# Matching Side Chains to a Mixed Surface: An Antibody Fv against a DUF222 Domain-Containing Protein

The target is a DUF222 domain-containing protein from *Nocardia*, and the binder is an antibody Fv made of a heavy (VH) and a light (VL) variable domain. Every structure and binding effect described here is computed; none has been measured. The chemical problem is a mixed surface. Greasy side chains lie close to charged ones and to polar loops, so a binder must bury the first without stranding the second.

Target: MAIHVIESLIRSDQTEHCARSVGQGAWVVSWLPGRTVTTEQAVAAVQLAEAVADLTDLARCLSLTPREAIGQAMSDPRPIDTRTPRLESQMRVGSM

Starting design: VH: QVQLVQSGAEVKKTGSSVKVSCKASGYNFNYAFIHWVRQAPGQALEWMGHFFVYFDSTKYNDKFKGRVTLTVDRSMSTAYMELSSLRSEDTAMYYCKTADNLSTYWGQGTMVTVSS VL: DIVMTQSPDSLAVSLGERATINCKSSQSLYDSEEKKSLLTWYQQKPGQPPKLLIYWASTRASGVPDRFSGSGSGTDFTLTISSLQAEDVAVYYCQNDNDDSQTFGQGTKVEIK

Predicted complex (target, then binder):
Amino acid sequence: MAIHVIESLIRSDQTEHCARSVGQGAWVVSWLPGRTVTTEQAVAAVQLAEAVADLTDLARCLSLTPREAIGQAMSDPRPIDTRTPRLESQMRVGSM
Amino acid sequence: QVQLVQSGAEVKKTGSSVKVSCKASGYNFNYAFIHWVRQAPGQALEWMGHFFVYFDSTKYNDKFKGRVTLTVDRSMSTAYMELSSLRSEDTAMYYCKTADNLSTYWGQGTMVTVSS
Amino acid sequence: DIVMTQSPDSLAVSLGERATINCKSSQSLYDSEEKKSLLTWYQQKPGQPPKLLIYWASTRASGVPDRFSGSGSGTDFTLTISSLQAEDVAVYYCQNDNDDSQTFGQGTKVEIK
Repeated sequence: MAIHVIESLIRSDQTEHCARSVGQGAWVVSWLPGRTVTTEQAVAAVQLAEAVADLTDLARCLSLTPREAIGQAMSDPRPIDTRTPRLESQMRVGSM
Repeated sequence: QVQLVQSGAEVKKTGSSVKVSCKASGYNFNYAFIHWVRQAPGQALEWMGHFFVYFDSTKYNDKFKGRVTLTVDRSMSTAYMELSSLRSEDTAMYYCKTADNLSTYWGQGTMVTVSS
Repeated sequence: DIVMTQSPDSLAVSLGERATINCKSSQSLYDSEEKKSLLTWYQQKPGQPPKLLIYWASTRASGVPDRFSGSGSGTDFTLTISSLQAEDVAVYYCQNDNDDSQTFGQGTKVEIK
């Protein structure tokens, strides 16, 4: 019951992008046309495509395209108030 | 510099098993794609299978019908080839081979001699 | 399986003369994405592992002298040594360079005439 996972084909369930071996430790990647890359680069390229798929889902939750989400999240943060509200009163413990 | 260093020569009896090691250095073993190739004396090269370390995936030449088992030890950057149910025709030089960045590297070879 | 067939089985060539080795695959080795045939040539001297000469049918590996050249595409390939040197005495193998199922030619022995 061995899945012939792709001894010369790197793929992911999260993206249609893949990499295929062309011998001598060289690979072609579906989103890097005209480039031949190393094995490490091929793995990274498919992982990056997976990250983009995840980002697309997150951007959708914010009603943004992936490009909009990246652009805005990379901008300088604006200040927001992160302080916890001060409690106005507390039940006294061991009233002195 | 990528380098593959194999274990020493072995003399085995028919019916036994042999396990050849191939220690890799000079590149990131986590991305290694290790092939095993043998060559009987005076004969052509014969591909046995490969191990792709990143995915723990193997592919075998069906000629060997499950007699070959390929494994790795990531902590030692070492690949292993085990051939079971040895026969006299398994007498050969066994090589590991890898490729990286448009180059191919071979181990020095391990002679395995199988006798009755 | 893809069968690789070399010719001739042996070849005697005078120093400085051209040596030509042919290799034929039973199926096309052409890769449409790389636009190259995945055919590799090795040189093997006695007592040594094979040494890479040519990959993708015609691309010389690093450090390989210019006298070695490869040509052909699809199923028919040629290794040429333009001016044979004494150190070129070896056995030459072609290989189907498919990482999932590699096959080798039977080899061509090159000797000095």

Residues are numbered sequentially along each chain. On the target, Val5, Ile10, Val22 and Trp27 offer hydrophobic surface on strands, and Gln24 is a polar loop residue. A helix presents Glu40, Val43 and Gln47. In the starting model, VH covers the helix and part of the strands, while VL lies over Val22 and Gln24 and pairs its Asp31 with the target's Arg20. Each trial below is compared with the baseline, the best design so far.

## Trial 1: VH Y54T with VL D99G

It would seem that Y54T/D99G leaves predicted affinity for the target where it was. In CDR-H2, VH Tyr54 rests on the target's Val43 and hydrogen-bonds to Gln47; Thr54 keeps the first contact and loses the second. In CDR-L3, VL Asp99 gives up a hydrogen bond to Ser21, and Gly99 offers little in return. The contacts don't explain why these losses cost nothing. The baseline stays as it was.

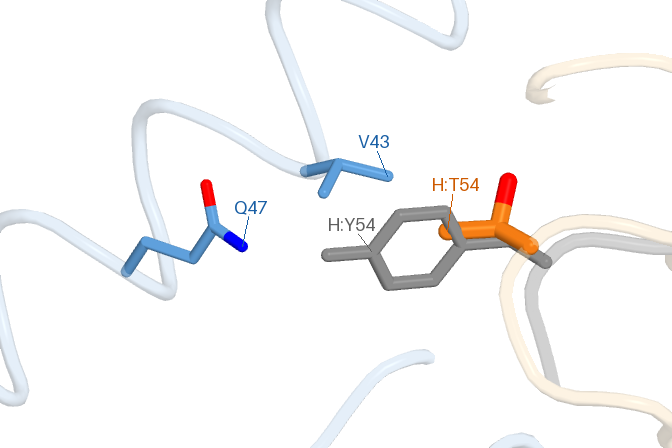
Close-up of VH Y54T, with the old side chain in gray, the new one in orange, and the target's Val43 and Gln47 in blue. Here and below, any dashes link polar atoms that lie close in one sampled model; some don't hold up in repeat predictions, and the text doesn't count them.

## Trial 2: VH S103R with VL K36I

S103R/K36I likely favors complex formation, by the model's prediction. VH position 103, in CDR-H3, has only marginal contact with the target's Gln24, as serine or as arginine. VL position 36, in CDR-L1, changes more: Lys36 has no steady partner, whereas Ile36 lies against Val22. An uncharged, greasy side chain plausibly suits that valine better than a lysine does, but the pair was tried together, so neither mutation can claim the gain. Both are carried into the new baseline.

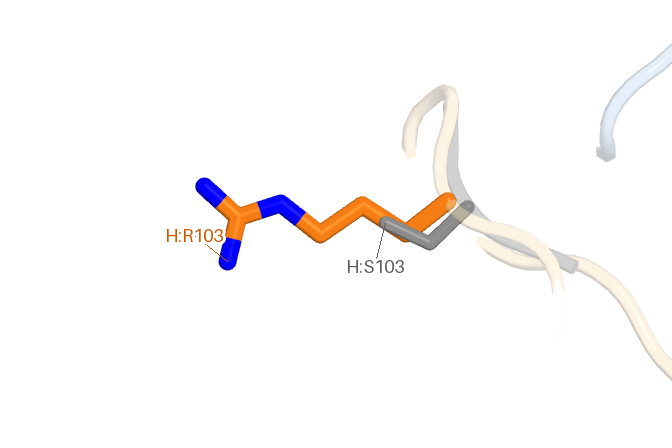
Close-up of VH S103R, where no target residue is close enough to be drawn.

## Trial 3: VH D100T with VH R103Q

Probably, D100T/R103Q leaves the binder binding the target less tightly, again as a prediction. Both positions are in CDR-H3. Asp100 grazes the target's Gln24, Gly25, Thr38 and Thr39, and Thr100 reaches only the first two. Position 103 stays at the margin of Gln24. Nearby, VH Leu102 loses its contact with Ala26. The mutations share the loss, and such faint contacts explain little of it. The baseline is kept.

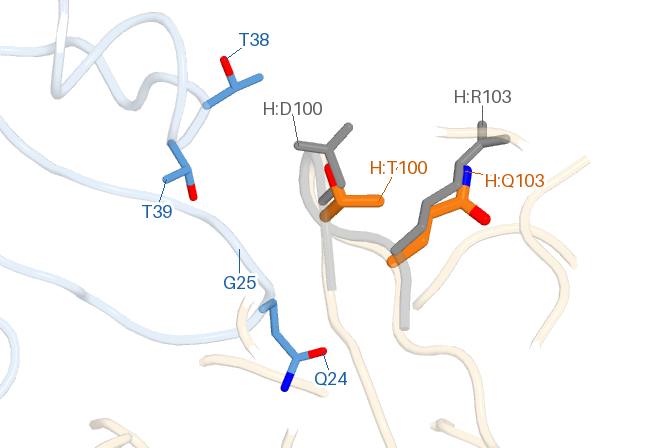
Close-up of VH D100T and R103Q, with the target's Gln24, Gly25, Thr38 and Thr39.

## Trial 4: VH N28K with VL N98V

The predicted outcome of N28K/N98V is no real change in binding to the target. In CDR-H1, VH Asn28 only grazes Glu40, while Lys28 forms a salt bridge with it, as opposite charges can. In CDR-L3, VL Asn98 hydrogen-bonds to Ser8, a bond that Val98 cannot make through its hydrocarbon side chain. Elsewhere, VH Phe33 loses Trp27 and VH Phe52 loses Ile10. These losses may offset the new salt bridge. The baseline does not change.

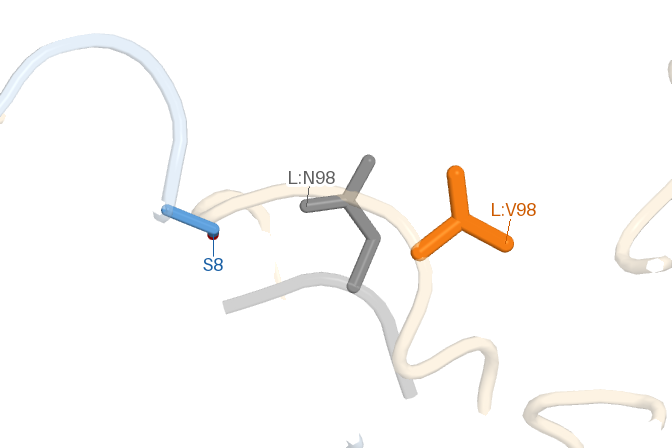
Close-up of VL N98V, with the target's Ser8.

## Trial 5: VH F33I

Against the target, F33I makes for a better binder, the model predicts. Phe33, in CDR-H1, lies on the target's Trp27, and Ile33 makes only slight contact with Trp27 and Thr39. The direct contacts therefore shrink and don't explain the gain. One change elsewhere may help: VH Phe55 now rests on His4, although VL Asp100 lets go of Ser8. As this mutation was made alone, the predicted gain belongs to it, and Ile33 joins the baseline.

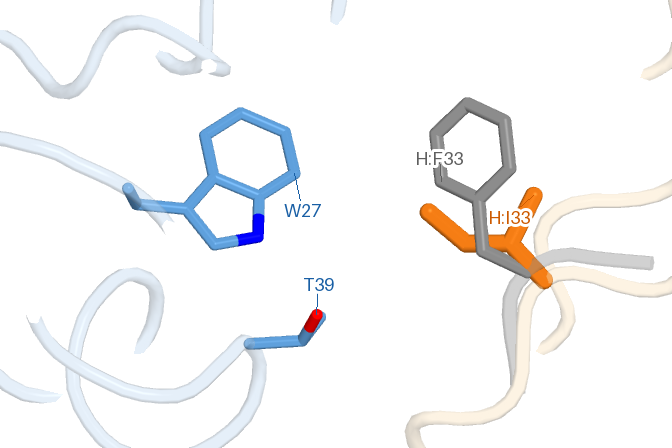
Close-up of VH F33I, with the target's Trp27 and Thr39.

## Trial 6: VH D100S with VH L102D

It would seem that D100S/L102D leaves predicted affinity for the target where it was. In CDR-H3, Leu102 bonds backbone to backbone with Gln24 and rests its side chain on Ala26; Asp102 holds neither contact. Ser100 keeps only a light touch on Gln24. The neighboring VH Asn101 moves its own backbone bond from Gly25 to Gln24, which may make up for part of the loss. The baseline stands.

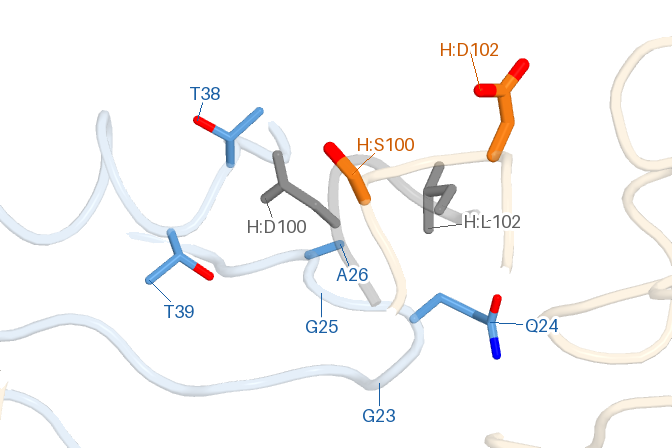
Close-up of VH D100S and L102D, with the target's Gly23, Gln24, Gly25, Ala26, Thr38 and Thr39.

## Trial 7: VH F52L with VH D100V

F52L/D100V likely disfavors complex formation, according to the prediction. In CDR-H2, Phe52 spans Val5, Ile10, Trp27 and Thr39 on the target, and Leu52 keeps only Val5. In CDR-H3, Val100 no longer reaches Thr38 or Thr39. Losing a broad aromatic ring from a hydrophobic patch is a reasonable cause, though the trial doesn't separate it from the change at position 100. The baseline is retained.

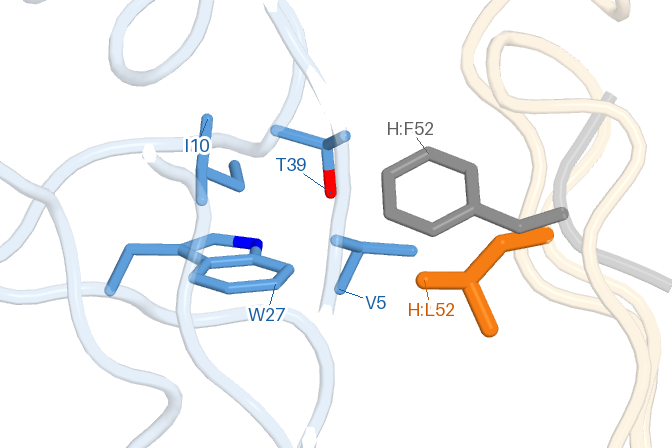
Close-up of VH F52L, with the target's Val5, Ile10, Trp27 and Thr39.

## Trial 8: VH S57T with VH A99W

Probably, S57T/A99W leaves the binder binding the target less tightly, as predicted. Position 57, in CDR-H2, grazes Val5 with either side chain. In CDR-H3, Ala99 sits on Gln24, and Trp99 adds contact with Gly25 and a hydrogen bond to Gln24. More contact thus comes with a worse prediction. The size of tryptophan may carry a cost that the contact list doesn't show. The baseline remains.

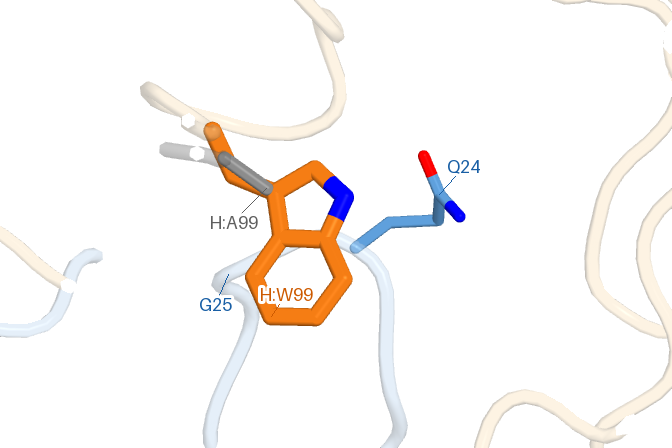
Close-up of VH A99W, with the target's Gln24 and Gly25.

## Trial 9: VH A99V with VH D100V

The predicted outcome of A99V/D100V is a loss of binding to the target. Val99 keeps Ala99's place on Gln24 and extends to Gly25. Val100 retains only a faint touch on Gln24, and VH Asn101 loses its backbone bond with Gly25. Replacing a charged side chain with a greasy one beside this polar loop may contribute, but the two mutations can't be told apart. The baseline is unchanged.

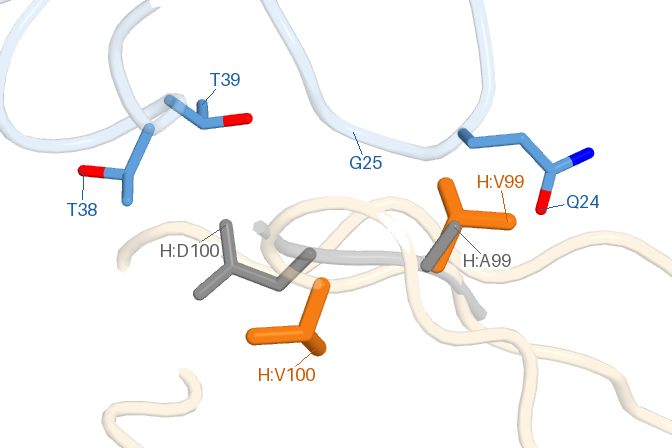
Close-up of VH A99V and D100V, with the target's Gln24, Gly25, Thr38 and Thr39.

## Trial 10: VH Y54D

Against the target, Y54D makes for a far worse binder in the prediction. Tyr54 rests on Val43 and bonds to Gln47; Asp54 only brushes Val43, and the whole modelled binding pose shifts. The missing Gln47 bond can't be the full reason, since Thr54 lost it too in a trial that came out level. Placing a negative charge beside hydrophobic Val43 is the likelier problem. The baseline holds.

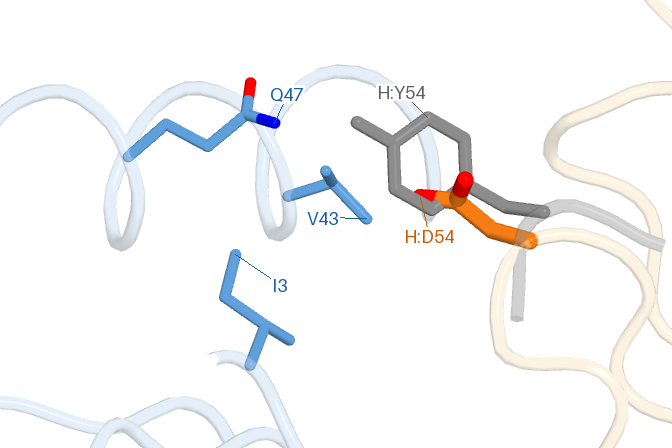
Close-up of VH Y54D, with the target's Ile3, Val43 and Gln47.

## Trial 11: VH N28T with VH F52Y

It would seem that N28T/F52Y leaves predicted affinity for the target where it was. Thr28 gives up Asn28's slight contact with Glu40. Tyr52 stays on Val5 and Trp27 but leaves Ile10 and Thr39. Keeping an aromatic ring on Trp27 may be what preserves binding here. VH Asn101 also gains contacts with Thr36, while VL Thr40 and Tyr55 lose theirs with Gln24. The baseline is not replaced.

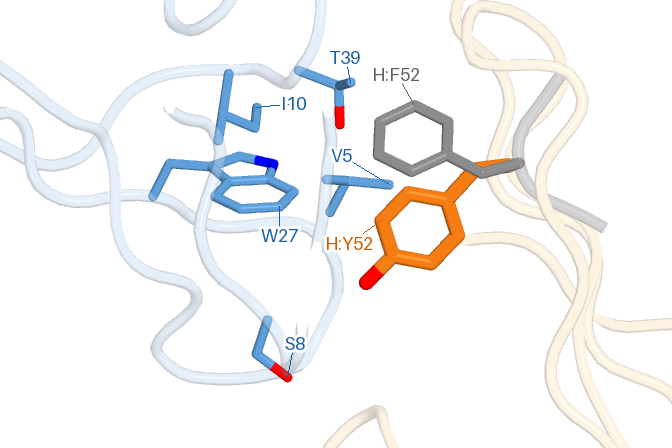
Close-up of VH F52Y, with the target's Val5, Ser8, Ile10, Trp27 and Thr39.

## Trial 12: VH S57V with VH T104V

S57V/T104V likely favors complex formation, the model predicts. In CDR-H2, Ser57 merely grazes Val5, whereas Val57 rests firmly on it, a natural match of two hydrophobic side chains. In CDR-H3, Thr104 trades its hydrogen bond to Gln24 for Val104's nonpolar contact with the same residue. VH Lys97 now bonds to Gln24, and Asn101 reaches Thr36 and Val37. The credit is shared, and both mutations enter the baseline.

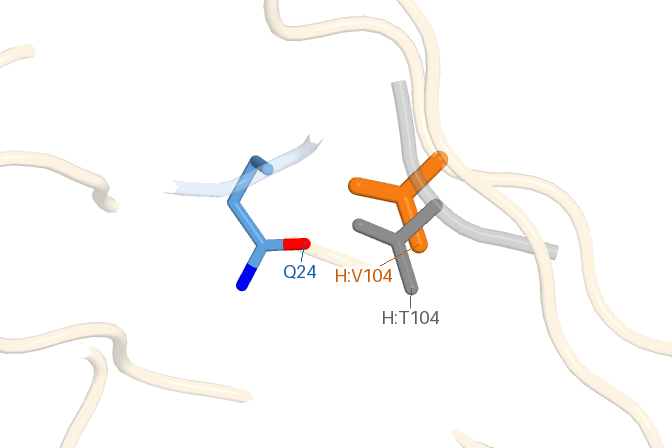
Close-up of VH T104V, with the target's Gln24.

## Trial 13: VH R103K with VL D100N

Probably, R103K/D100N leaves the binder binding the target just as tightly, by prediction. VH Lys103 keeps both the positive charge and the marginal position of Arg103 near Gln24. In CDR-L3, VL Asp100 lies against Glu7, and Asn100 does the same without a negative charge facing another. Relieving that repulsion brings no visible benefit. The baseline carries on.

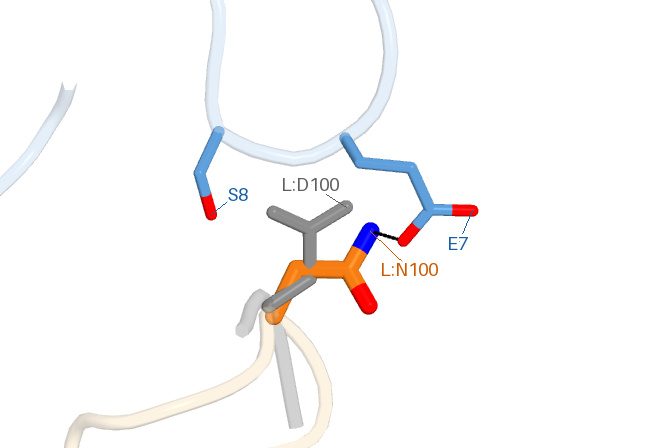
Close-up of VL D100N, with the target's Glu7 and Ser8.

## Trial 14: VL I36F with VL D100Y

The predicted outcome of I36F/D100Y is no real change in binding to the target. Phe36 rests on Val22 as Ile36 did, and Tyr100 stays on Glu7 as Asp100 did. VL Asp99 picks up a hydrogen bond to Ser21. With the main contacts preserved, a level result is unsurprising. The baseline is the same as before.

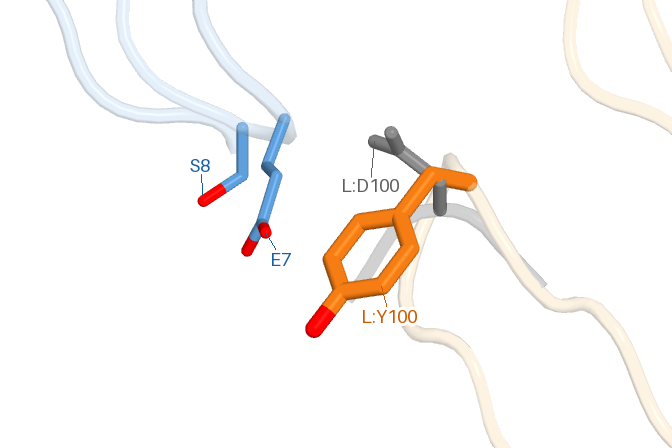
Close-up of VL D100Y, with the target's Glu7 and Ser8.

## Trial 15: VH D100V with VH R103S

Against the target, D100V/R103S makes for a worse binder, as modelled. In the current baseline, Asp100 sits on Thr38 and its side chain hydrogen-bonds to the backbone of Thr39. Val100 loses both contacts, having no polar group to make such a bond. VH Lys97 and Asn101 also lose contacts, while position 103 remains marginal. The baseline is kept, and the share of each mutation is unknown.

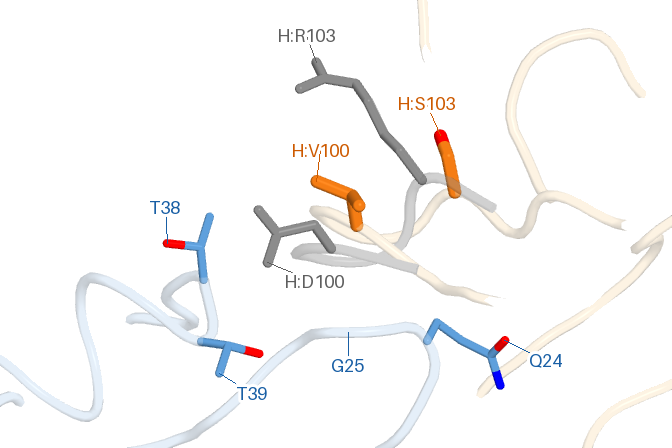
Close-up of VH D100V and R103S, with the target's Gln24, Gly25, Thr38 and Thr39.

## Trial 16: VH D100Y

It would seem that D100Y leaves predicted affinity for the target lower. Tyr100 stays on Thr38 but loses Asp100's bond to the backbone of Thr39. VH Asn101 drops its bonds with Gly25 and Thr36, and Lys97 drops its bond with Gln24. Here the mutation stands alone, so the loss is its own; the larger side chain may disturb its neighbors. The baseline persists.

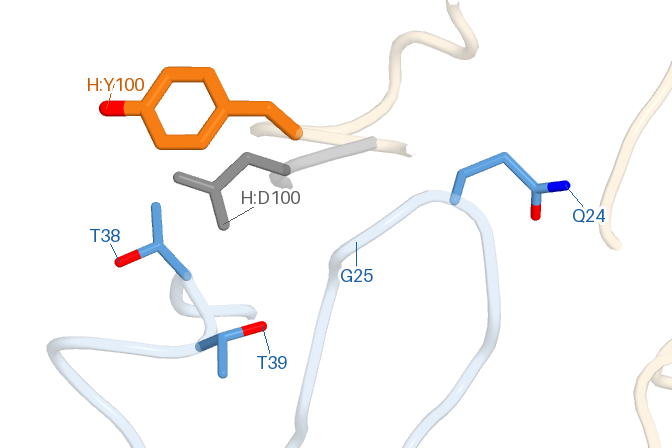
Close-up of VH D100Y, with the target's Gln24, Gly25, Thr38 and Thr39.

## Trial 17: VL D99T

D99T likely leaves complex formation unaffected, on the model's prediction. Asp99, in CDR-L3, makes only faint contact with Ser8, and so does Thr99. A side chain with so little to do can plausibly change without consequence. The baseline is not altered.

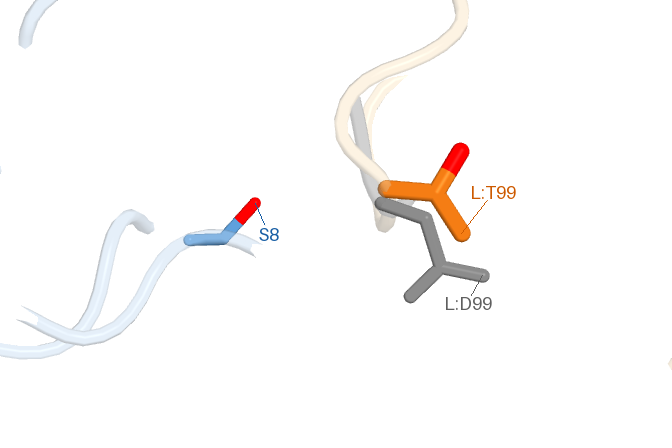
Close-up of VL D99T, with the target's Ser8.

## The final design

The best design is the baseline set in Trial 12. It carries S103R, F33I, S57V and T104V in VH and K36I in VL, and it is predicted to bind far better than the starting design.

Final design: VH: QVQLVQSGAEVKKTGSSVKVSCKASGYNFNYAIIHWVRQAPGQALEWMGHFFVYFDVTKYNDKFKGRVTLTVDRSMSTAYMELSSLRSEDTAMYYCKTADNLRVYWGQGTMVTVSS VL: DIVMTQSPDSLAVSLGERATINCKSSQSLYDSEEKISLLTWYQQKPGQPPKLLIYWASTRASGVPDRFSGSGSGTDFTLTISSLQAEDVAVYYCQNDNDDSQTFGQGTKVEIK

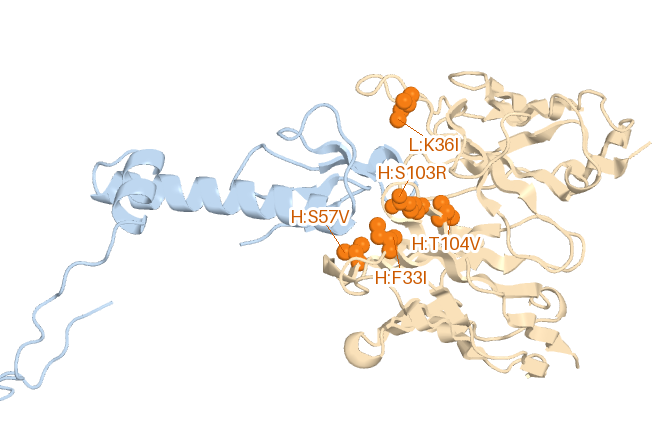
The whole final complex, with the target in pale blue, the binder in pale orange, and the side chains that differ from the starting design as orange spheres.

## What this target wants from a binder

The predictions favor an aromatic side chain at VH 52, over Val5 and Trp27: tyrosine is tolerated there, while leucine appears in a losing pair. At VH 54, beside Val43, they warn clearly against aspartate; tyrosine and threonine are both acceptable. Isoleucine is preferred to phenylalanine at VH 33, for reasons the contacts don't show.

In CDR-H3, aspartate looks best at VH 100. Tyrosine alone is worse, and valine and threonine appear only in losing pairs, though serine came out level alongside L102D. A small residue seems wise at VH 99, since tryptophan and valine both sat in losing pairs. Valines at VH 57 and 104 are favored as a pair, against Val5 and Gln24.

On the light chain, a hydrophobic side chain at VL 36 suits Val22, with isoleucine and phenylalanine about equal. Arg103 in VH arrived together with Ile36, so its own value is uncertain, though lysine serves as well in the pair tried. VL 98, 99 and 100 tolerate change and seem poor places to look for gains. The salt bridges from VL Asp31 and Glu33 to the target's Arg20 were never varied; their opposite charges make them sensible to keep.